# Nanobody mutations against the antidote protein HigA

The target is the addiction module antidote protein HigA from Corynebacterium.

Target sequence: MPAADHPVPRHPGRILLEDYLIPMRLSQYDAAKRLYAPESTVNGMVAGTEKLTWSLAKRMSAVFGKTPKFWMESQRAWDKWQLEQSGDLPAV

Starting nanobody (numbered sequentially along the chain): QVQLQESGGGLVQAGGSLTLSCAVSGLTSSIDAMGWFRQAPGKEREFVAAIIFIIDSTYYTDSVKGRFTISRDNAKNTVFLQMNSLKPEDTAVYYCAARSEDGDGPFWYPEGYDYWGQGTQVTVSS

Predicted complex (target, then binder):
Amino acid sequence: MPAADHPVPRHPGRILLEDYLIPMRLSQYDAAKRLYAPESTVNGMVAGTEKLTWSLAKRMSAVFGKTPKFWMESQRAWDKWQLEQSGDLPAV
Amino acid sequence: QVQLQESGGGLVQAGGSLTLSCAVSGLTSSIDAMGWFRQAPGKEREFVAAIIFIIDSTYYTDSVKGRFTISRDNAKNTVFLQMNSLKPEDTAVYYCAARSEDGDGPFWYPEGYDYWGQGTQVTVSS
């Protein structure tokens, strides 16, 4: 395993689950209702398989807080980490 | 700084209507949401309604859906809560709240809001 000087970034859906939904005891169905999004979209976000769009980032910001940029940068950090695991990016 | 001042509270009979107003002053360009909360004696402050500017959407707690409407004026300096078909259970102090654009927290929690008014009493008699 490579040296881990940096924590593994979280997919924005994991941030949503761990920092908001679990502490608030809010189901993914309830989150989807507030986000005006299909439950399948929220399920995919939580599973880390759905890519965050700017539109959904605005709604996550509106509903749960932080800025839309915060949510989008979480997606960018996750994507970069995934590419580094696949060998598509140079080691940093 | 942002300052909030509620008005429009009072005594009304069940089935009646009231309109609450929240005047917003100060650095209003930094506000991305406004909400109404209420607190009955001996109870915690509870969410009533919110208007979220960046997605142009409104939200309501279940017990007021269809009876209350949150709106704002075109100048964006006043937020209203139209309360129809009032019930004795709606009796509470009503607070206006504002969230800054970088605030953290859900719109239905008081902790999601950075600025608060002093409150206005609404009393619904049976």
């Amino acid at each position: 395993m490579p040296a881990a000087d940096h924590p593994v970034p979280r997919h924005p859906g994991r941030i949503l689950l761990e920092d908001y939904l679990i502490p608030m005891r809010l189901s993914q169905y309830d989150a989807a209702k507030r986000l005006y999004a299909p439950e399948s979209t929220v399920n995919g976000m939580v599973a880390g398989t759905e890519k965050l769009t700017w539109s959904l980032a605005k709604r996550m910001s509106a509903v749960f807080g932080k800025t839309p940029k915060f949510w989008m940068e979480s997606q960018r950090a996750w994507d970069k980490w995934q590419l580094e695991q696949s060998g598509d990016l140079p080691a940093v | 700084q942002v300052q909030l001042q509620e008005s429009g509270g009072g005594l009304v009979q069940a089935g009646g209507s009231l309109t609450l107003s929240c005047a917003v002053s100060g650095l209003t360009s930094s506000i991305d949401a406004m909400g109404w909360f209420r607190q009955a004696p001996g109870k915690e402050r509870e969410f009533v309604a919110a208007i979220i500017f960046i997605i142009d959407s409104t939200y309501y707690t279940d017990s007021v859906k269809g009876r209350f409407t949150i709106s704002r004026d075109n100048a964006k300096n006043t937020v209203f809560l139209q309360m129809n078909s009032l019930k004795p259970e709606d009796t509470a102090v009503y607070y206006c709240a504002a969230r800054s654009e970088d605030g953290d927290g859900p719109f239905w929690y008081p902790e999601g809001y950075d600025y608060w008014g002093q409150g206005t009493q609404v009393t619904v008699s049976s």

Every structure and binding outcome here comes from prediction, not measurement.

## Trial 1: Phe107 to Ile

Phe107, in the binder's CDR3, packs against the target's helical Val63 and shares a backbone hydrogen bond with it. The predicted consequence for complex formation is a large loss, and no reliable pose emerges. Isoleucine is also hydrophobic, so the ring's shape probably matters, or branching near the backbone disturbs the hydrogen bond.

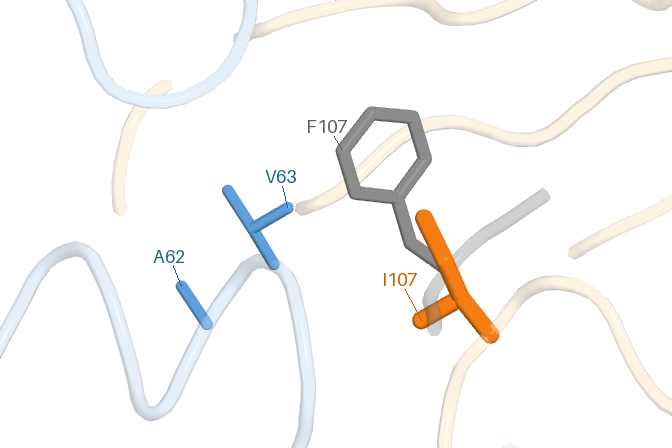
Phe107 to Ile beside target Ala62 and Val63, with the old side chain gray, the new one orange and target residues blue. These views use one predicted model apiece and draw its polar contacts as dashes; the description keeps to bonds found in a majority of the models.

## Trial 2: Ile55 to Asn, Asp104 to Ser

Ile55 in CDR2 rests on target Lys58, Arg59 and Ala62. Asp104 in CDR3 hydrogen-bonds to target Tyr20 and lies against Lys66, forming a salt bridge. The variant is predicted to lose much of its affinity and cannot be placed with confidence. Either the lost hydrophobic packing or the lost charge could be responsible.

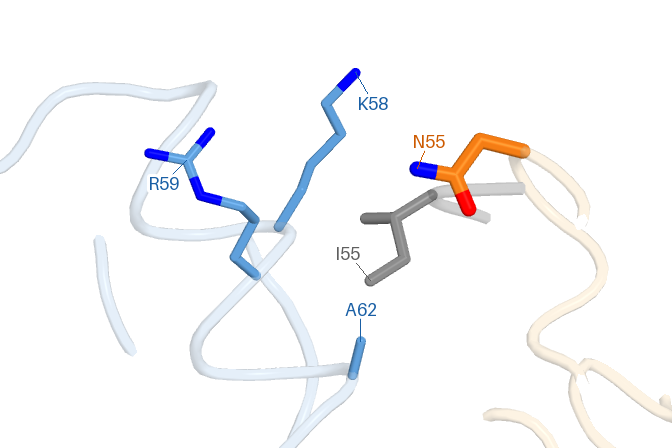
Ile55 to Asn, overlaid on the earlier pose, with target Lys58, Arg59 and Ala62.

## Trial 3: Ser57 to Thr, Gly103 to Glu, Asp104 to Trp, Gly105 to Asn

Ser57 in CDR2 grazes target Tyr36. Flanking Asp104, Gly103 and Gly105 make backbone hydrogen bonds with target Lys66 and Phe64, respectively. Given these mutations, the model expects greatly diminished binding and offers no dependable pose. Three larger side chains in a row may crowd the loop, besides removing its salt bridge.

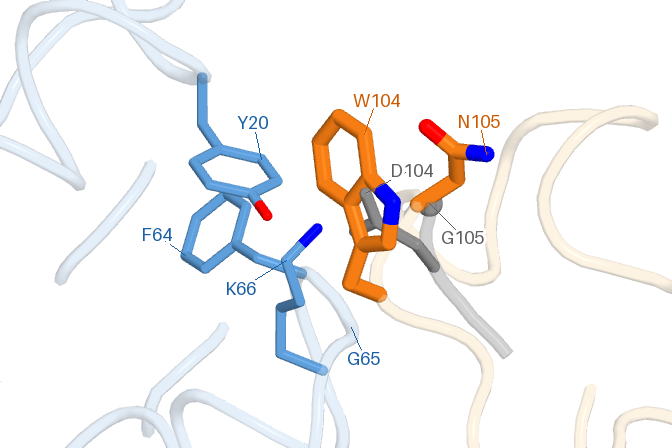
Asp104 to Trp and Gly105 to Asn, overlaid on the earlier pose, with target Tyr20, Phe64, Gly65 and Lys66.

## Trial 4: Phe53 to Ser, Ile54 to Val, Ser57 to Ala, Ser100 to Arg

In CDR2, Ile54 packs against target Ala62 and Ser57 brushes Tyr36. Phe53 and CDR3's Ser100 have no lasting target contact. The computed effect on complex formation is a gain, and this variant becomes the working design. Val54 only skims target Lys58, Ala57 still brushes Tyr36, and Ser53 and Arg100 make no stable contact. The contacts do not explain the gain, and no one mutation can be credited.

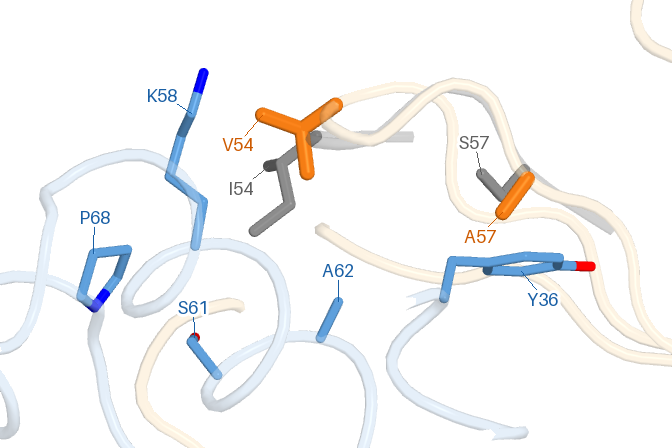
Ile54 to Val and Ser57 to Ala, with target Tyr36, Lys58, Ser61, Ala62 and Pro68.

## Trial 5: Asp32 to Asn

Asp32 in CDR1 lightly touches target Ser61. The Asn variant gains predicted affinity and is carried forward. Asn32 keeps that light touch, while the binder's Ala57 now packs against target Tyr36. Removing a charge at the rim may let the binder settle slightly differently, though the link is uncertain.

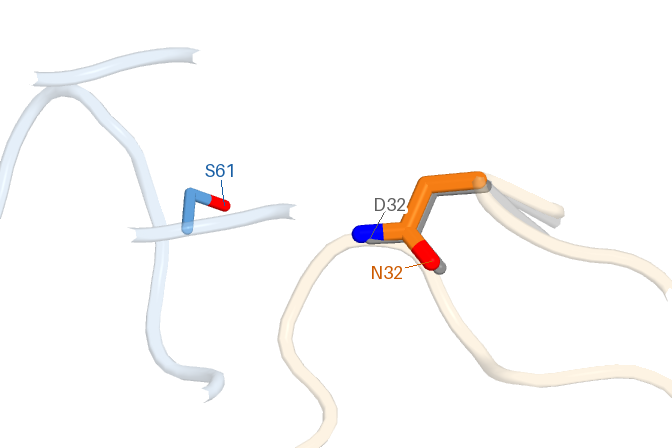
Asp32 to Asn beside target Ser61.

## Trial 6: Ala57 to Leu, Gly105 to Ser, Pro106 to Ser, Trp108 to Phe

Ala57 sits against target Tyr36, Gly105 pairs with the Phe64 backbone, and Pro106 lies on Met24. Trp108 in CDR3 spans target Met24, Leu26, Arg34, Val63 and Phe64. With these mutations, much weaker binding is expected, and the pose is unresolved. A smaller ring may underfill this largely hydrophobic patch, and replacing glycine and proline may reshape the loop.

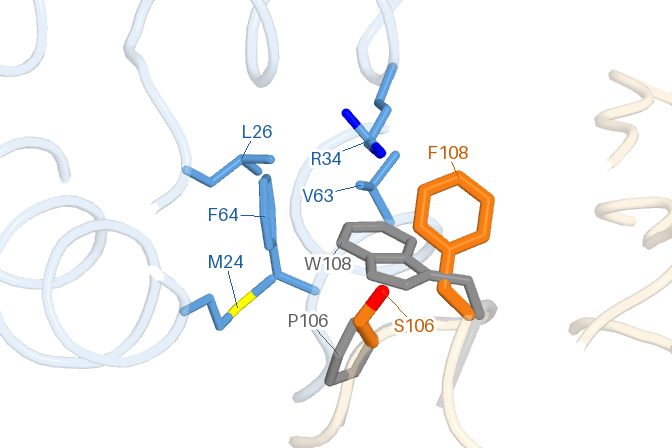
Trp108 to Phe and Pro106 to Ser, overlaid on the earlier pose, with target Met24, Leu26, Arg34, Val63 and Phe64.

## Trial 7: Val54 to Ile, Ala57 to Arg, Glu101 to Arg, Gly103 to Pro

Val54 skims target Lys58, Ala57 meets Tyr36, CDR3's Glu101 grazes Lys66 and Thr67, and Gly103 bonds to the Lys66 backbone. The predicted result for the complex is a large loss.

Ile54 brushes target Lys58 and Ala62, Arg57 packs on Tyr36, and Arg101 grazes Ser61 and Lys66. Pro103 keeps the backbone bond and adds packing on target Gly65. However, Asp104 loses its Tyr20 hydrogen bond and its Lys66 packing, and the binder's Thr58 loses its backbone bond to Tyr36. Proline's rigidity or the added positive charge may displace these neighbors.

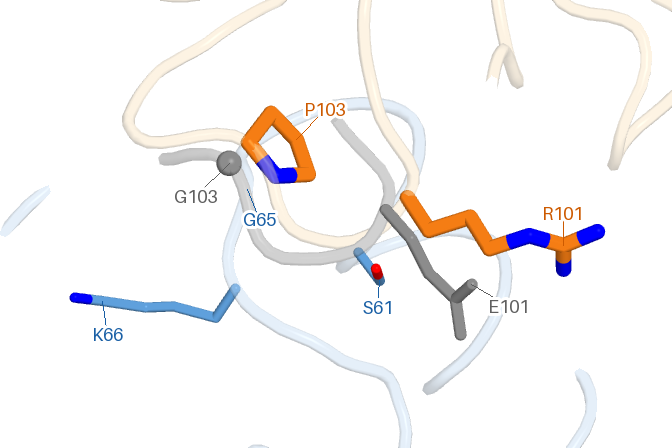
Gly103 to Pro and Glu101 to Arg, with target Ser61, Gly65 and Lys66.

## Trial 8: Asp104 to Tyr, Trp108 to Gln

Asp104 engages target Tyr20 and Lys66, while Trp108 covers the patch around Val63 and Phe64. The variant's predicted affinity falls sharply, and no convincing pose is found. Tyrosine cannot form the salt bridge, and polar glutamine seems ill suited to the patch.

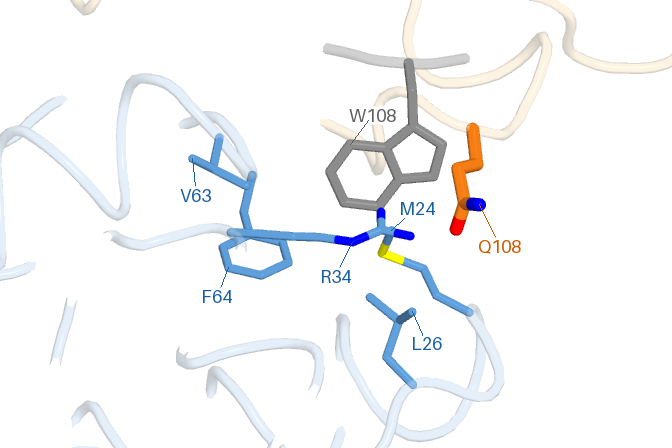
Trp108 to Gln, with target Met24, Leu26, Arg34, Val63 and Phe64.

## Trial 9: Thr58 to Arg, Asp104 to Phe

The backbone of Thr58 in CDR2 hydrogen-bonds to target Tyr36, and Asp104 holds Tyr20 and Lys66. Given this pair, the model expects far poorer binding.

Arg58 merely brushes Tyr36, and Phe104 has no sustained contact. Ile55 leaves target Lys58 and Ala62, and Gly105 loses its bond to Phe64. Asn32 gains packing on target Ala62 and Glu101 a backbone bond to Ser61, which suggests a shifted binder whose new contacts do not compensate.

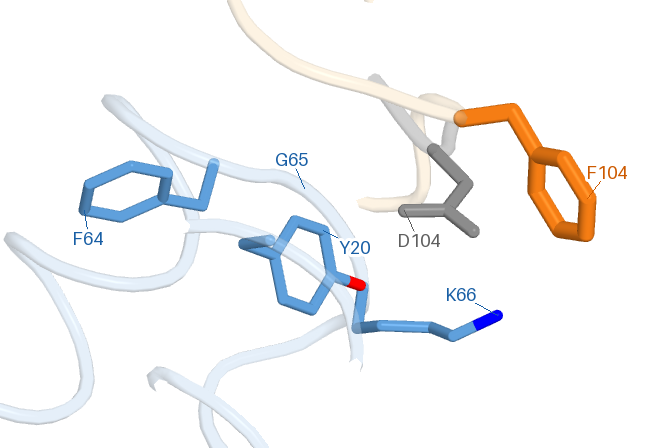
Asp104 to Phe, with target Tyr20, Phe64, Gly65 and Lys66.

## Trial 10: Gly103 to Arg

Gly103 meets target Lys66 backbone to backbone. The computed effect on complex formation is essentially no difference, so glycine stays. Arg103 keeps the hydrogen bond and adds no contact, suggesting that its side chain points away from the target.

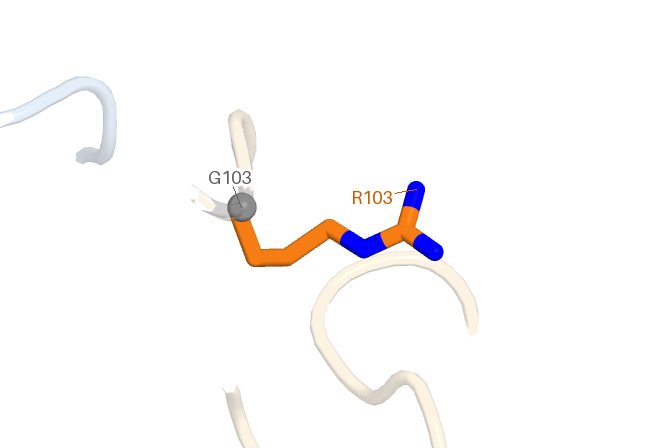
Gly103 to Arg, with no target residue near enough to draw.

## Trial 11: Ile55 to Thr, Asp104 to Leu, Trp108 to Leu, Tyr109 to Leu

Ile55 lies on the target helix at Lys58, Arg59 and Ala62. Asp104 pairs with target Lys66 and Tyr20, Trp108 fills the hydrophobic patch, and Tyr109 in CDR3 grazes Met24. The variant is predicted to lose affinity heavily and has no trustworthy pose. Several major contacts change together, so their contributions cannot be separated.

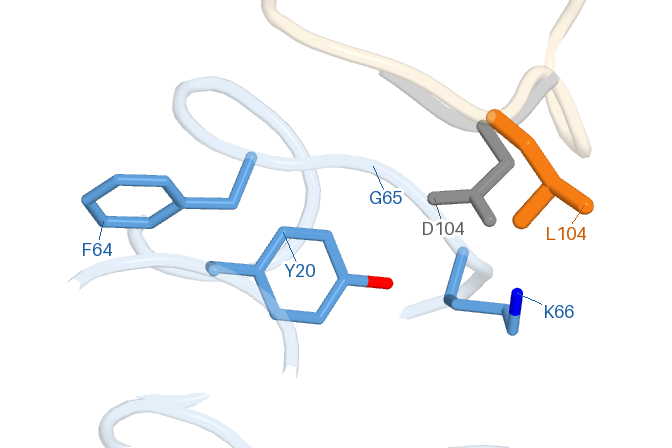
Asp104 to Leu, overlaid on the earlier pose, with target Tyr20, Phe64, Gly65 and Lys66.

## Trial 12: Ile52 to Met, Tyr59 to Met, Arg99 to Phe, Trp108 to Tyr

Ile52 in CDR2 and Arg99 in CDR3 pack against target Ala62, and Arg99 hydrogen-bonds to the Ser61 and Ala62 backbone. Tyr59 in CDR2 lies on target Arg34 and Tyr36 and bonds to the Arg34 backbone. Trp108 occupies its patch.

Binding is expected to be greatly diminished, and the pose is uncertain. Methionine and phenylalanine cannot donate the side-chain hydrogen bonds of Tyr59 and Arg99, although the change at 108 might suffice by itself.

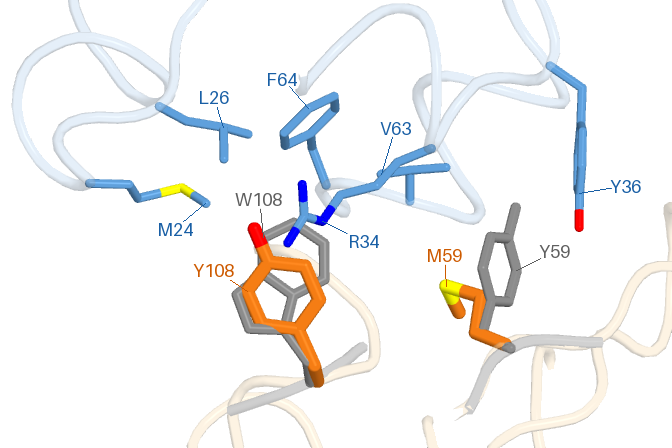
Trp108 to Tyr and Tyr59 to Met, overlaid on the earlier pose, with target Met24, Leu26, Arg34, Tyr36, Val63 and Phe64.

## Trial 13: Trp108 to Ile

Trp108 touches target Met24, Leu26, Arg34, Val63 and Phe64. The predicted consequence of this single mutation is a large loss, with no settled pose. Hydrophobicity alone appears insufficient, probably because isoleucine lacks the indole ring's breadth.

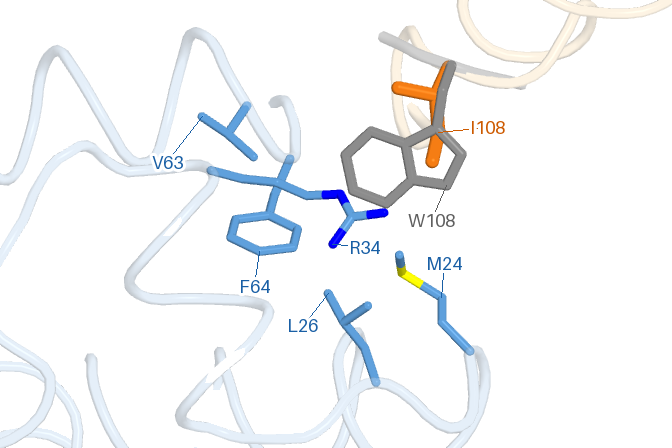
Trp108 to Ile, overlaid on the earlier pose, with target Met24, Leu26, Arg34, Val63 and Phe64.

## Trial 14: Val54 to Leu, Glu101 to Asp, Asp104 to Ser, Tyr109 to Asp

Val54, Glu101 and Tyr109 make glancing contacts with target Lys58, the Lys66–Thr67 loop and Met24, respectively. Asp104 holds Tyr20 and Lys66. The variant loses predicted affinity, though less drastically than the earlier Asp104 variants.

Leu54 packs against Lys58, Asp101 keeps its light contacts, and Asp109 loses touch. Ser104 only brushes target Phe64, Gly65 and Lys66. The missing salt bridge and Tyr20 bond plausibly outweigh the added packing.

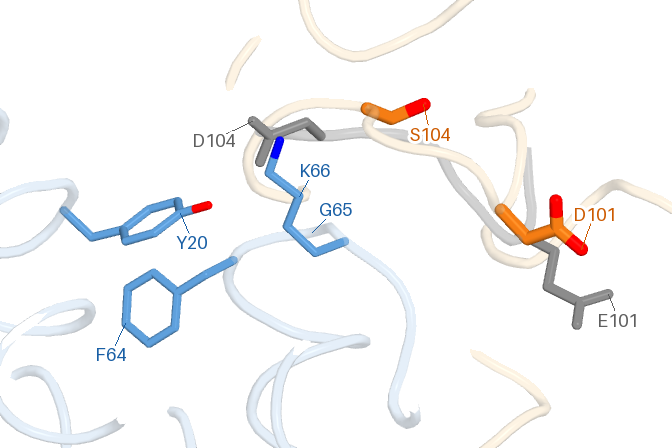
Asp104 to Ser and Glu101 to Asp, with target Tyr20, Phe64, Gly65 and Lys66.

## Trial 15: Gly103 to Ser, Asp114 to Asn

Gly103 bonds to the target's Lys66 backbone, while Asp114 in CDR3 has no regular target contact. Given these mutations, the model expects improved binding, and both join the working design. Ser103 keeps the bond and Asn114 stays off the interface. The contacts offer no explanation, though either mutation might steady the loop.

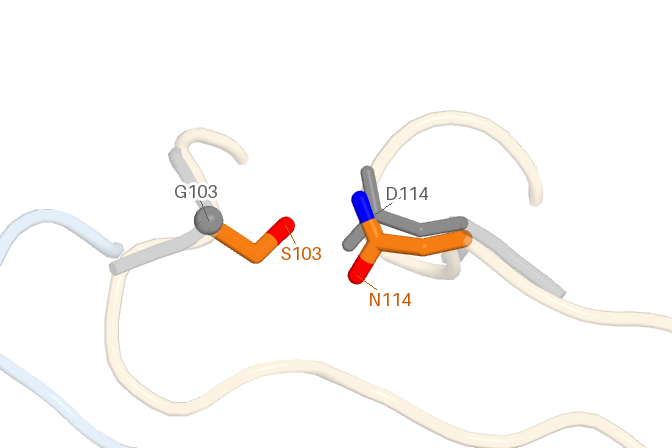
Gly103 to Ser and Asp114 to Asn, with no target residue near enough to draw.

## Trial 16: Tyr109 to Leu

Tyr109 grazes target Met24. The predicted effect on complex formation is negligible, and tyrosine is retained. Leu109 makes no persistent contact, so that light touch probably contributes little.

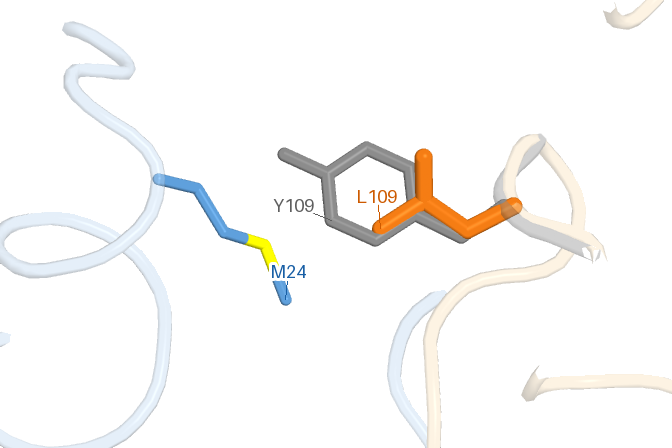
Tyr109 to Leu beside target Met24.

## Trial 17: Trp108 to Tyr

Trp108 now packs against target Leu26, Arg34, Val63 and Phe64. The Tyr variant is predicted to lose much of its affinity and yields no credible pose. Aromatic character is apparently not enough: a single ring covers less surface, and its hydroxyl may sit poorly among nonpolar groups.

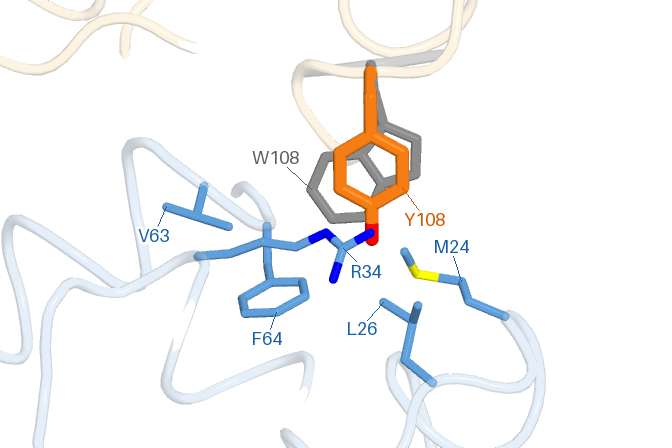
Trp108 to Tyr, with target Met24, Leu26, Arg34, Val63 and Phe64.

## The resulting design

The best design comes from trial 15 and carries Asp32 to Asn, Phe53 to Ser, Ile54 to Val, Ser57 to Ala, Ser100 to Arg, Gly103 to Ser and Asp114 to Asn. It has a confidently modelled interface and is predicted to bind far better than the starting nanobody.

Final sequence: QVQLQESGGGLVQAGGSLTLSCAVSGLTSSINAMGWFRQAPGKEREFVAAIISVIDATYYTDSVKGRFTISRDNAKNTVFLQMNSLKPEDTAVYYCAARREDSDGPFWYPEGYNYWGQGTQVTVSS

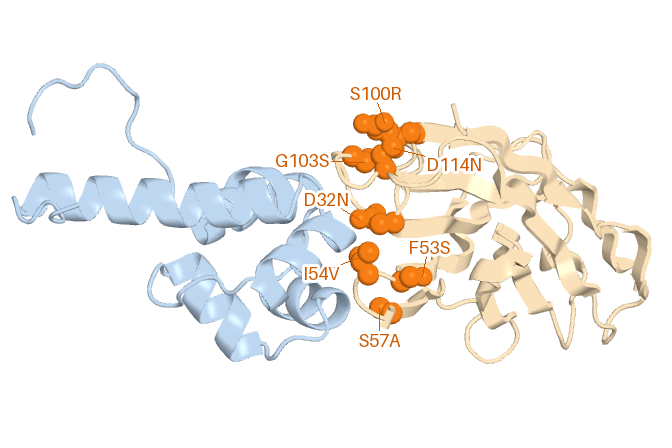
The whole final complex, with the target pale blue, the binder pale orange and the side chains that differ from the start as orange spheres.

## What HigA wants from a binder

The predictions favor a CDR3 whose backbone pairs with target Lys66, Phe64 and Val63 through positions 103, 105 and 107, with Pro106 resting on Met24. Single mutations support a broad tryptophan at 108 and phenylalanine over isoleucine at 107. They also favor aspartate at 104, facing target Tyr20 and Lys66, although it is only ever replaced alongside other residues. Position 103 accepts glycine, serine or arginine, and 109 tolerates leucine.

Around this core, the favored design keeps hydrophobic Ile52 and Ile55 on the target helix at Ala62, with Ala57 and Thr58 at target Tyr36. Tyr59 and Arg99 donate hydrogen bonds to the target backbone. The individual importance of these residues is less certain.

The predicted gains come from mutations at the rim or away from the interface, such as neutral asparagine at 32. The predictions argue against shrinking Trp108, removing the charge at 104, or remodelling several core contacts at once.